The target was gamma-glutamylcyclotransferase from Gammaproteobacteria.

Target sequence: MTPNSAPRLALFAYGSLRERKVQRWLFGRAVPATPDSVQGACCRWVDDLDADLFRLTGQRGYPMLWLDANTPTCIDGERLRLSAAGLQRADAYEGDAYRREVVQLRSGHRAWVYVEARRARR

Starting nanobody, numbered sequentially along the chain: QVQLVESGGGLVQAGGSLRLSCAASGRISSGASMGWFRQAPGKEREFVAVVKLLFGETDYAHSVKGRFTISRDNAKNTVYLQMNSLKPEDTAVYYCAVGLYPDIGTDFDYWGQGTQVTVSS

The two are predicted to dock like this:
């Protein structure tokens, strides 16, 4: 990577990373965001039986996405512009339940997306 | 449901030290922060210190910076407040609090019962 390299890929957010309060806590400020969507993806709700989040906050879970070329379903979200450091913090925040993949969004932009770590792409 | 239990308060002479503990009964979210607040008689509750549990990043009220240290035991749902160079002005009930993505001084969701700290001159 060089000082004049192309801009870093955006991160497509579809869960709590979309919230300004989360961004301020995690990144120190709200970040630039643009609406977009992922085609060929499924999303399920993971309740507190699979995560600790509910016990501290009263919130019962979080969304988890996987890619599936056989579905016509689109998942709406936002492209977030993050620094390299910001992306590393997002990785720590999402944890081992997720992995990042590069996808082409409906806008034509390529972006990172957090997907279920243990689910194979179809 | 989260419960917070503070301990370690007491009476200490000025210049002395105390260590407060706060044990949480429950699981900790990656987005959680835990902190300490205090309230002296006749005064508003004020922020003392906070730690972001995921990264261990801390922040302090100006009045305690350099004298107090907040920390977390990675193996337990416990945070500590090490209070050094105590002054009579530090006399207060100290409350532990936890919140998800809190702004300083607001948005903490759960609170402990408090532990009394008294600093004699």
């Amino acid at each position: 990577m060089t000082p004049n390299s192309a801009p870093r890929l955006a991160l497509f957010a579809y869960g709590s990373l979309r919230e300004r309060k989360v961004q301020r806590w995690l990144f120190g400020r709200a970040v630039p965001a643009t609406p977009d969507s992922v085609q060929g993806a499924c999303c399920r709700w993971v309740d507190d039986l699979d995560a600790d989040l509910f016990r501290l906050t009263g919130q019962r879970g979080y969304p988890m996405l996987w890619l599936d070329a056989n579905t016509p379903t689109c998942i709406d979200g936002e492209r977030l512009r993050l620094s390299a450091a910001g992306l590393q913090r997002a990785d720590a925040y999402e944890g081992d339940a997720y992995r990042r993949e590069v996808v082409q969004l409906r806008s034509g932009h390529r972006a990172w997306v957090y997907v279920e770590a243990r689910r194979a792409r179809r | 449901q989260v419960q917070l239990v503070e301990s370690g308060g007491g009476l200490v002479q000025a210049g002395g030290s105390l260590r407060l503990s706060c044990a949480a009964s429950g699981r900790i979210s990656s987005g959680a922060s835990m902190g300490w607040f205090r309230q002296a008689p006749g005064k508003e509750r004020e922020f003392v210190a906070v730690v972001k549990l995921l990264f261990g990043e801390t922040d302090y009220a100006h009045s305690v910076k350099g004298r107090f240290t907040i920390s977390r035991d990675n193996a337990k749902n416990t945070v500590y407040l090490q209070m050094n160079s105590l002054k009579p002005e530090d006399t207060a009930v100290y409350y532990c609090a936890v919140g998800l993505y809190p702004d300083i001084g607001t948005d903490f969701d759960y609170w402990g019962q408090g532990t009394q700290v008294t600093v004699s001159s």

No binding measurements enter this account; every structure and every effect is a prediction.

G31F/K52M/L100H/D109I was predicted to be strongly deleterious. In the starting design, which served as the baseline, the binder's Lys52 lay against target Trp25 and hydrogen-bonded to its backbone, while the binder's Leu100 rested on target Leu53 and Thr57. Methionine cannot donate that bond, which may have mattered, but the variant could not be placed reliably on the target.

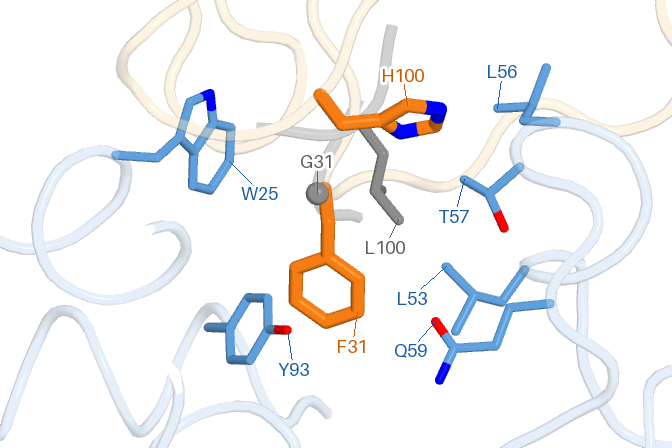
L100H and G31F near target Trp25, Leu53, Thr57 and Tyr93, with old side chains gray, new ones orange and target residues blue. Dashes in these pictures mark polar contacts in a single prediction; only those that persist from model to model count as bonds in the text.

R27Y/S33L was computed to be highly unfavorable and gave no dependable complex. The binder's Arg27 had only grazed target Asp52, whereas its Ser33 had hydrogen-bonded to target Trp25. Replacing that small hydroxyl side chain with a bulky hydrocarbon seemed the likelier cause.

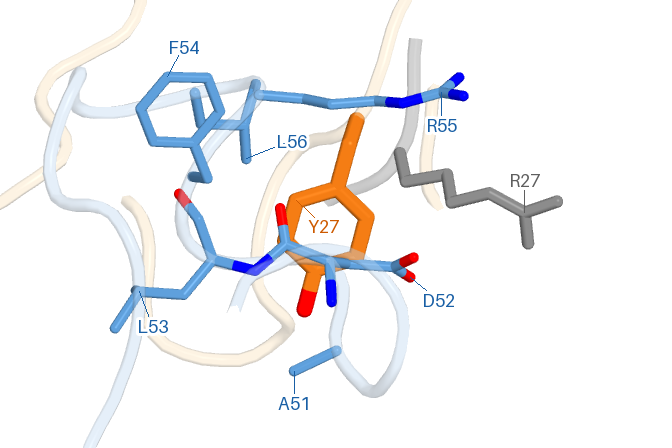
R27Y beside target residues Ala51 to Leu56.

For S29G/G31N/F55L/L100N, the prediction was strongly deleterious, with the binding mode unresolved. The binder's Phe55 had covered target Leu26, Arg89 and Ala92. Shrinking it while making position 100 polar could have thinned two nonpolar contacts together, though neither change could be blamed individually.

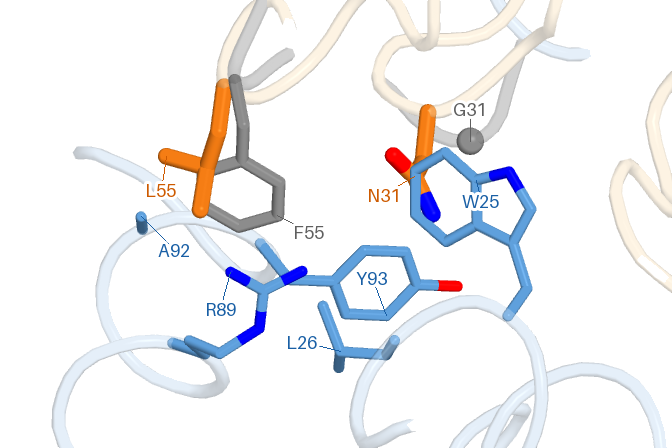
F55L and G31N with target Trp25, Leu26, Arg89, Ala92 and Tyr93.

S30G/E57P came out as very unfavorable in the calculation. The binder's Glu57 had formed a salt bridge with target Arg89. Proline removes the charge and constrains the CDR2 backbone, either of which might explain why no credible docking remained.

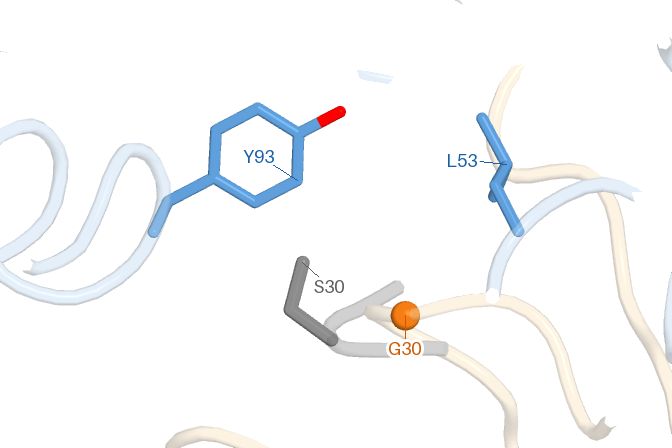
S30G near target Leu53 and Tyr93.

R27W/I28Y/S30M/Y110H was predicted to be deleterious. The nanobody still docked, but its new CDR1 side chains found little to hold: Trp27 and Met30 skimmed the surface, and Tyr28 had no lasting partner. The binder's Tyr110 had leaned on target Leu56, a contact histidine did not maintain. That loss may have outweighed new packing between binder Leu54 and target Trp25.

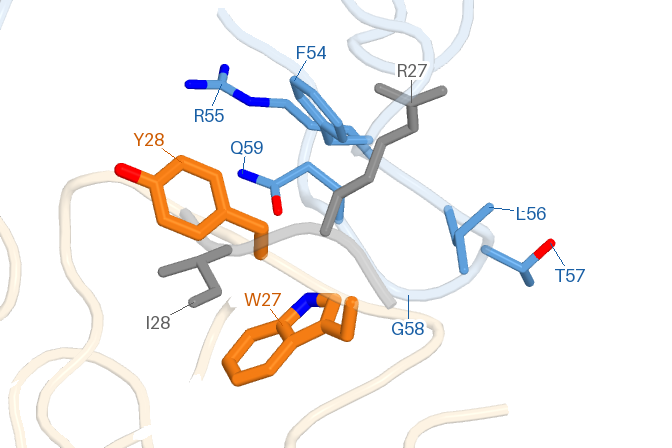
R27W and I28Y alongside target residues Phe54 to Gln59.

A large unfavorable effect was computed for I28K/F55V, whose position on the target was uncertain. The binder's Ile28 had made no persistent contact, so suspicion fell on position 55, where a short, beta-branched valine may not reach target Arg89 and Ala92.

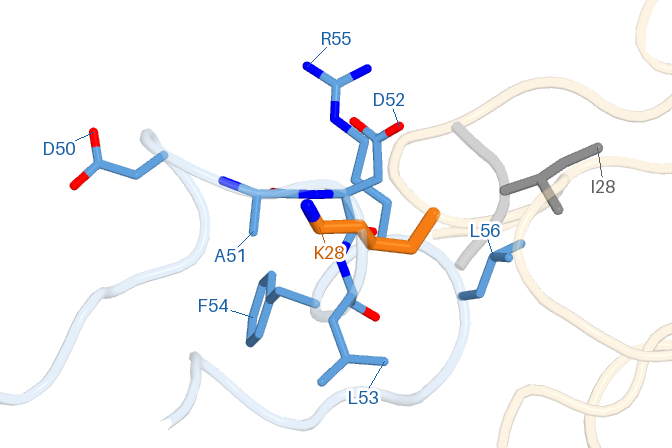
I28K next to target residues Asp50 to Leu56.

S29L/S30D/E57L/L100T was predicted to be severely deleterious. No trustworthy complex emerged, but leucine at binder position 57 could not have kept the salt bridge to target Arg89, and threonine at 100 would offer less nonpolar surface to target Leu53.

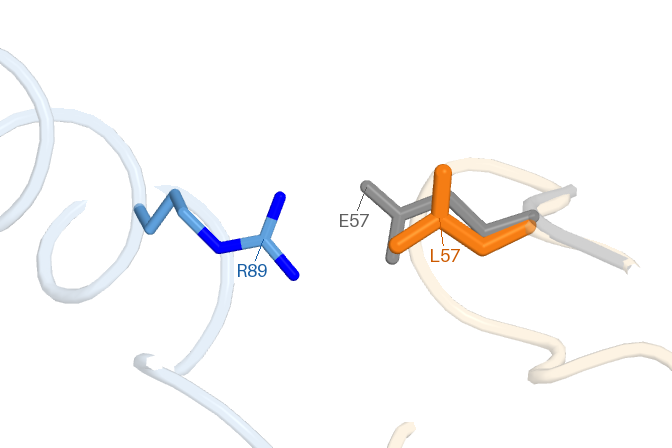
E57L opposite target Arg89.

S30R/K52N/E57D/Y101I was computed to be strongly unfavorable. The nanobody sat differently, with its Arg30 pairing with target Asp50 and hydrogen-bonding to the backbone of target Tyr93, and its Asp57 still bridging to target Arg89. However, binder Asn52 no longer held target Trp25. The binder's Tyr101 had nestled among target Lys21, Vel22, Trp25 and Tyr93, whereas isoleucine merely brushed target Arg55. The charge pairs apparently could not replace the grip around Trp25.

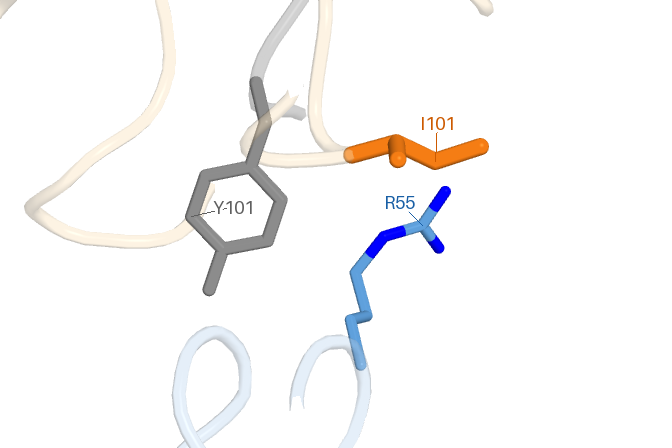
Y101I with target Arg55.

With G31I/F55H, the predicted effect was heavily deleterious, and no clear binding mode survived. The binder's Gly31 had sat at the edge of target Trp25 and Tyr93, where a branched residue might fit poorly. Histidine is also more polar than the phenylalanine that had covered target Ala92.

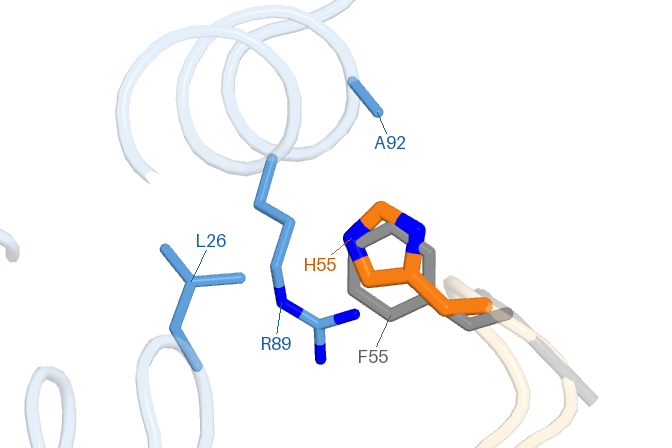
F55H against target Leu26, Arg89 and Ala92.

S33V/F55I was computed to be very unfavorable, leaving the complex ill defined. Valine lacks the hydroxyl with which binder Ser33 could bond to target Trp25, and isoleucine branches close to the backbone, perhaps an awkward shape for the patch at target Arg89 and Ala92.

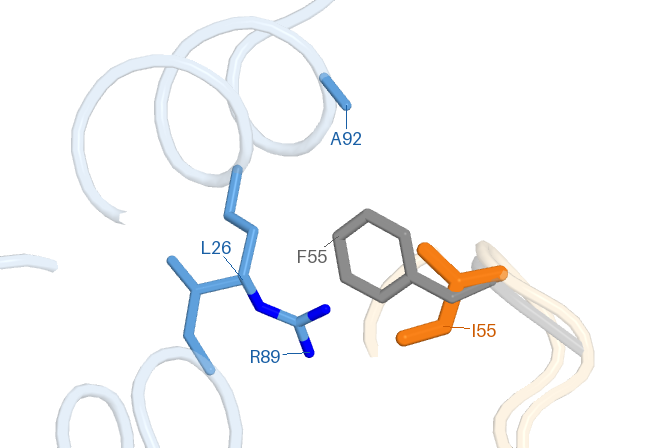
F55I beside target Leu26, Arg89 and Ala92.

G31Y/K52N/E57T/Y101P was predicted to be sharply deleterious. It removed the binder's lysine on target Trp25, its acid facing target Arg89 and its central CDR3 ring all at once, plausibly enough to account for the lack of a reliable docking.

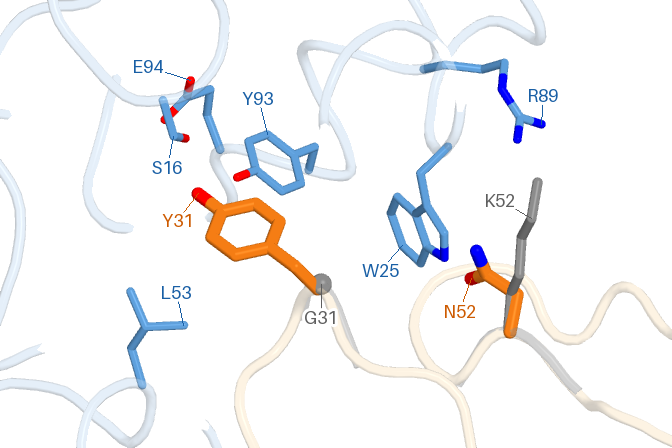
G31Y and K52N near target Trp25, Arg89 and Tyr93.

The computed effect of S29P/K52L was highly unfavorable, again without a settled placement. The binder's Ser29 had no regular partner, although proline could have distorted CDR1. Leucine at 52 kept a hydrocarbon chain but lacked the amine for bonding to the backbone of target Trp25.

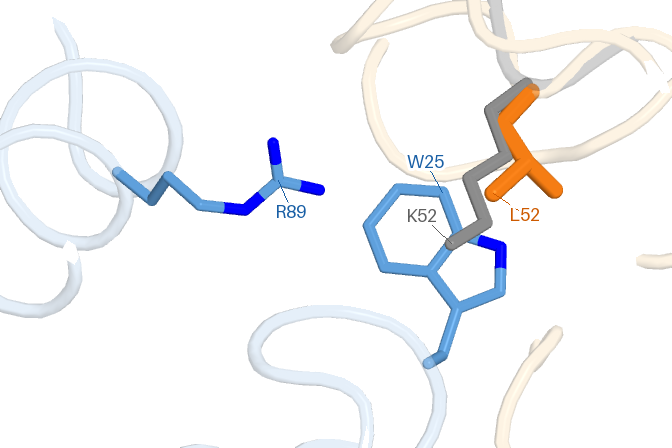
K52L with target Trp25 and Arg89.

S30A/E57G was predicted to be strongly deleterious and yielded no convincing complex. Because the binder's Ser30 had only lightly touched target Trp25 and Tyr93, the more probable cost was losing the salt bridge to target Arg89, perhaps with added looseness from glycine.

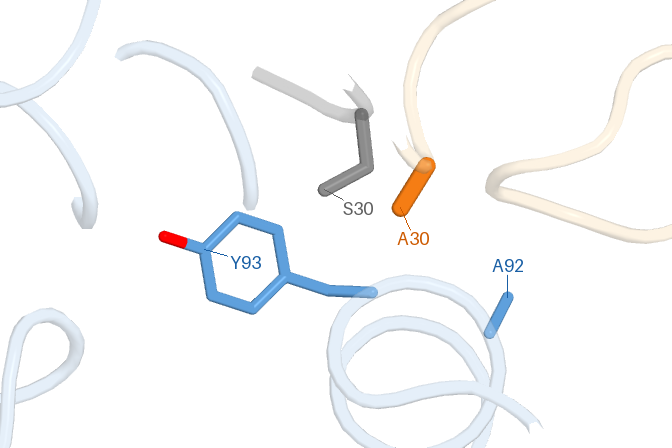
S30A near target Ala92 and Tyr93.

A32S/Y101F was predicted to be beneficial and became the baseline. The binder's Phe101 gave up the tyrosine's hydrogen bond to target Tyr93, but kept the ring's packing partners and also reached target Leu56. Binder Ser32, like the alanine, hardly met target Trp25. The nanobody shifted, bringing its Phe55 onto target Trp25, its Leu100 onto target Asp52 and its Asp103 into a salt bridge with target Lys21. The gain may have come from this reseating, and the ring seemed to matter more than its hydroxyl.

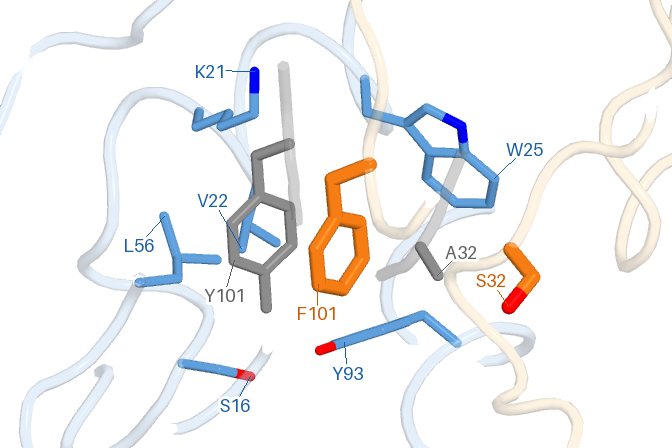
Y101F and A32S among target Lys21, Val22, Trp25, Leu56 and Tyr93.

F101Y/P102A was computed to be favorable and was carried forward, together with Ser32. The binder's Tyr101 regained its hydrogen bond to target Tyr93. Its Pro102 had made only glancing contacts, but Ala102 formed a backbone hydrogen bond to target Trp25, possibly because removing the proline ring freed the main chain. With another shift, binder Leu54 met target Trp25 and binder Lys52 no longer lay near the like charge of target Arg89, while binder Phe55 left target Trp25 and Leu26. Since position 101 was tyrosine again, the net gain over the start belonged to A32S and P102A together.

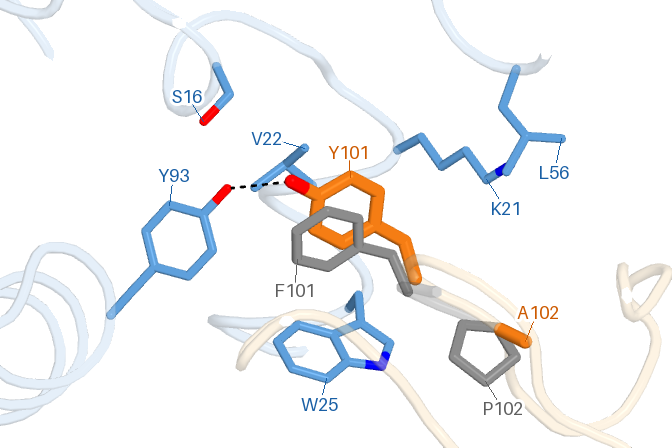
F101Y and P102A among target Lys21, Val22, Trp25 and Tyr93.

Y101P/A102P was predicted to be severely deleterious against this baseline, and its docking was indeterminate. The sequence differed from the earlier Phe101 baseline only by proline at 101, which singled out that residue. Presumably it could not fill the space by target Val22, Trp25 and Tyr93 as an aromatic ring had.

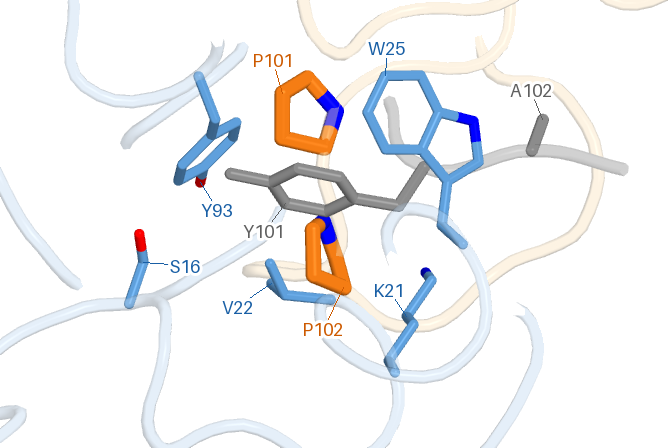
Y101P and A102P by target Lys21, Val22, Trp25 and Tyr93.

For F55I/Y101Q, the computed outcome was very unfavorable, with no well-defined complex. Glutamine can hydrogen-bond but lacks the flat face that binder Tyr101 had presented to target Trp25 and Tyr93. Isoleucine at binder position 55 may have added to the damage.

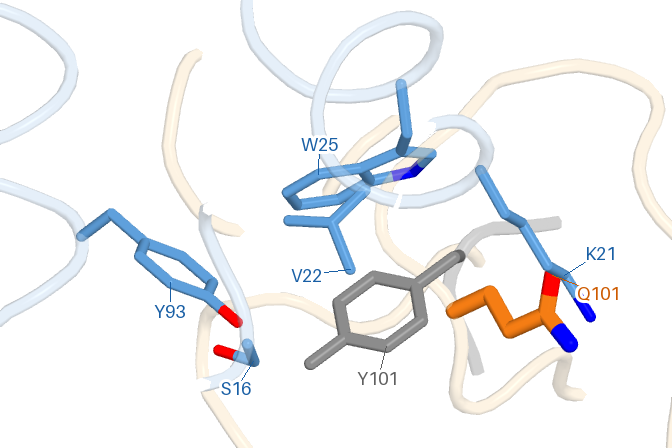
Y101Q with target Lys21, Val22, Trp25 and Tyr93.

G31K/F55L/E57D/L100R was predicted to be beneficial and became the baseline. Where binder Leu100 had rested on target Leu56 and Thr57, Arg100 formed salt bridges with target Asp48 and Asp50 and lay along target Phe54 and Leu56. Its long stem and charged tip seemed well matched to this partly acidic, partly nonpolar stretch. Binder Lys31 packed against target Tyr93, while binder Leu55 and Asp57 preserved their predecessors' contacts. The binder's Val2, Ser29 and Asp109 also engaged target Leu53, Asp50 and Phe54, respectively. Arg100 offered the most visible explanation, but its contribution was not isolated. F55L and E57D had each appeared in an unfavorable variant, so a poor combination did not condemn every change in it.

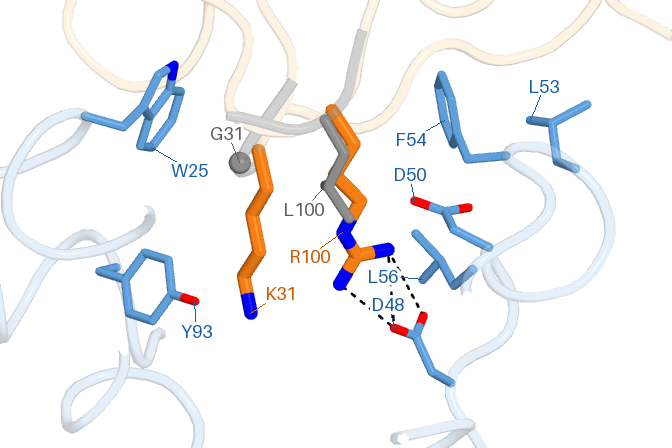
L100R and G31K with target Asp48, Asp50, Phe54, Leu56 and Tyr93.

This variant was the best overall, computed to be far more favorable than the start, and carried G31K/A32S/F55L/E57D/L100R/P102A.

Final sequence: QVQLVESGGGLVQAGGSLRLSCAASGRISSKSSMGWFRQAPGKEREFVAVVKLLLGDTDYAHSVKGRFTISRDNAKNTVYLQMNSLKPEDTAVYYCAVGRYADIGTDFDYWGQGTQVTVSS

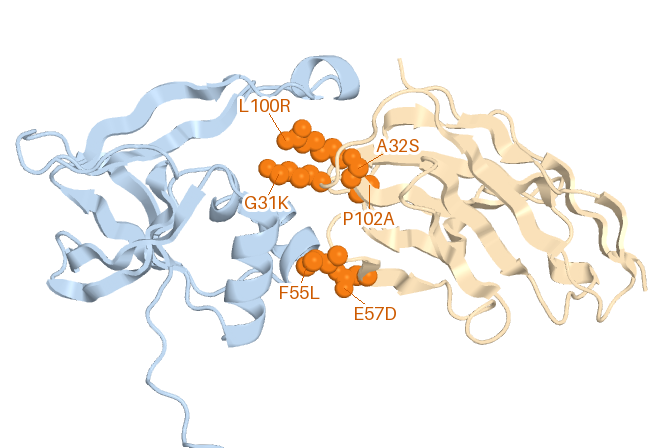
The whole final complex, with the target pale blue, the binder pale orange and the side chains that differ from the start as orange spheres.

The predictions favored a binder that surrounded target Trp25 and Tyr93. On the nanobody, that meant an aromatic ring at 101, serine at 33 and lysine at 52 for hydrogen bonds, alanine at 102 for a backbone bond, and Leu54 and Lys31 for packing. Target Arg89 was best met by an acid at binder position 57, either Glu or Asp, with Phe or Leu at 55 covering it and the nearby Ala92. The target stretch from Asp48 to Leu56 suited arginine at binder position 100, supported by binder Tyr110 on target Leu53 and Phe54.

The predictions disfavored variants with a nonaromatic residue at binder position 101, an uncharged one at 57, a replacement for Ser33 or Lys52, Val, Ile or His at 55, or a shorter polar residue at 100. Since these changes came in combinations, they are best taken as patterns to avoid, with most of their individual costs unknown.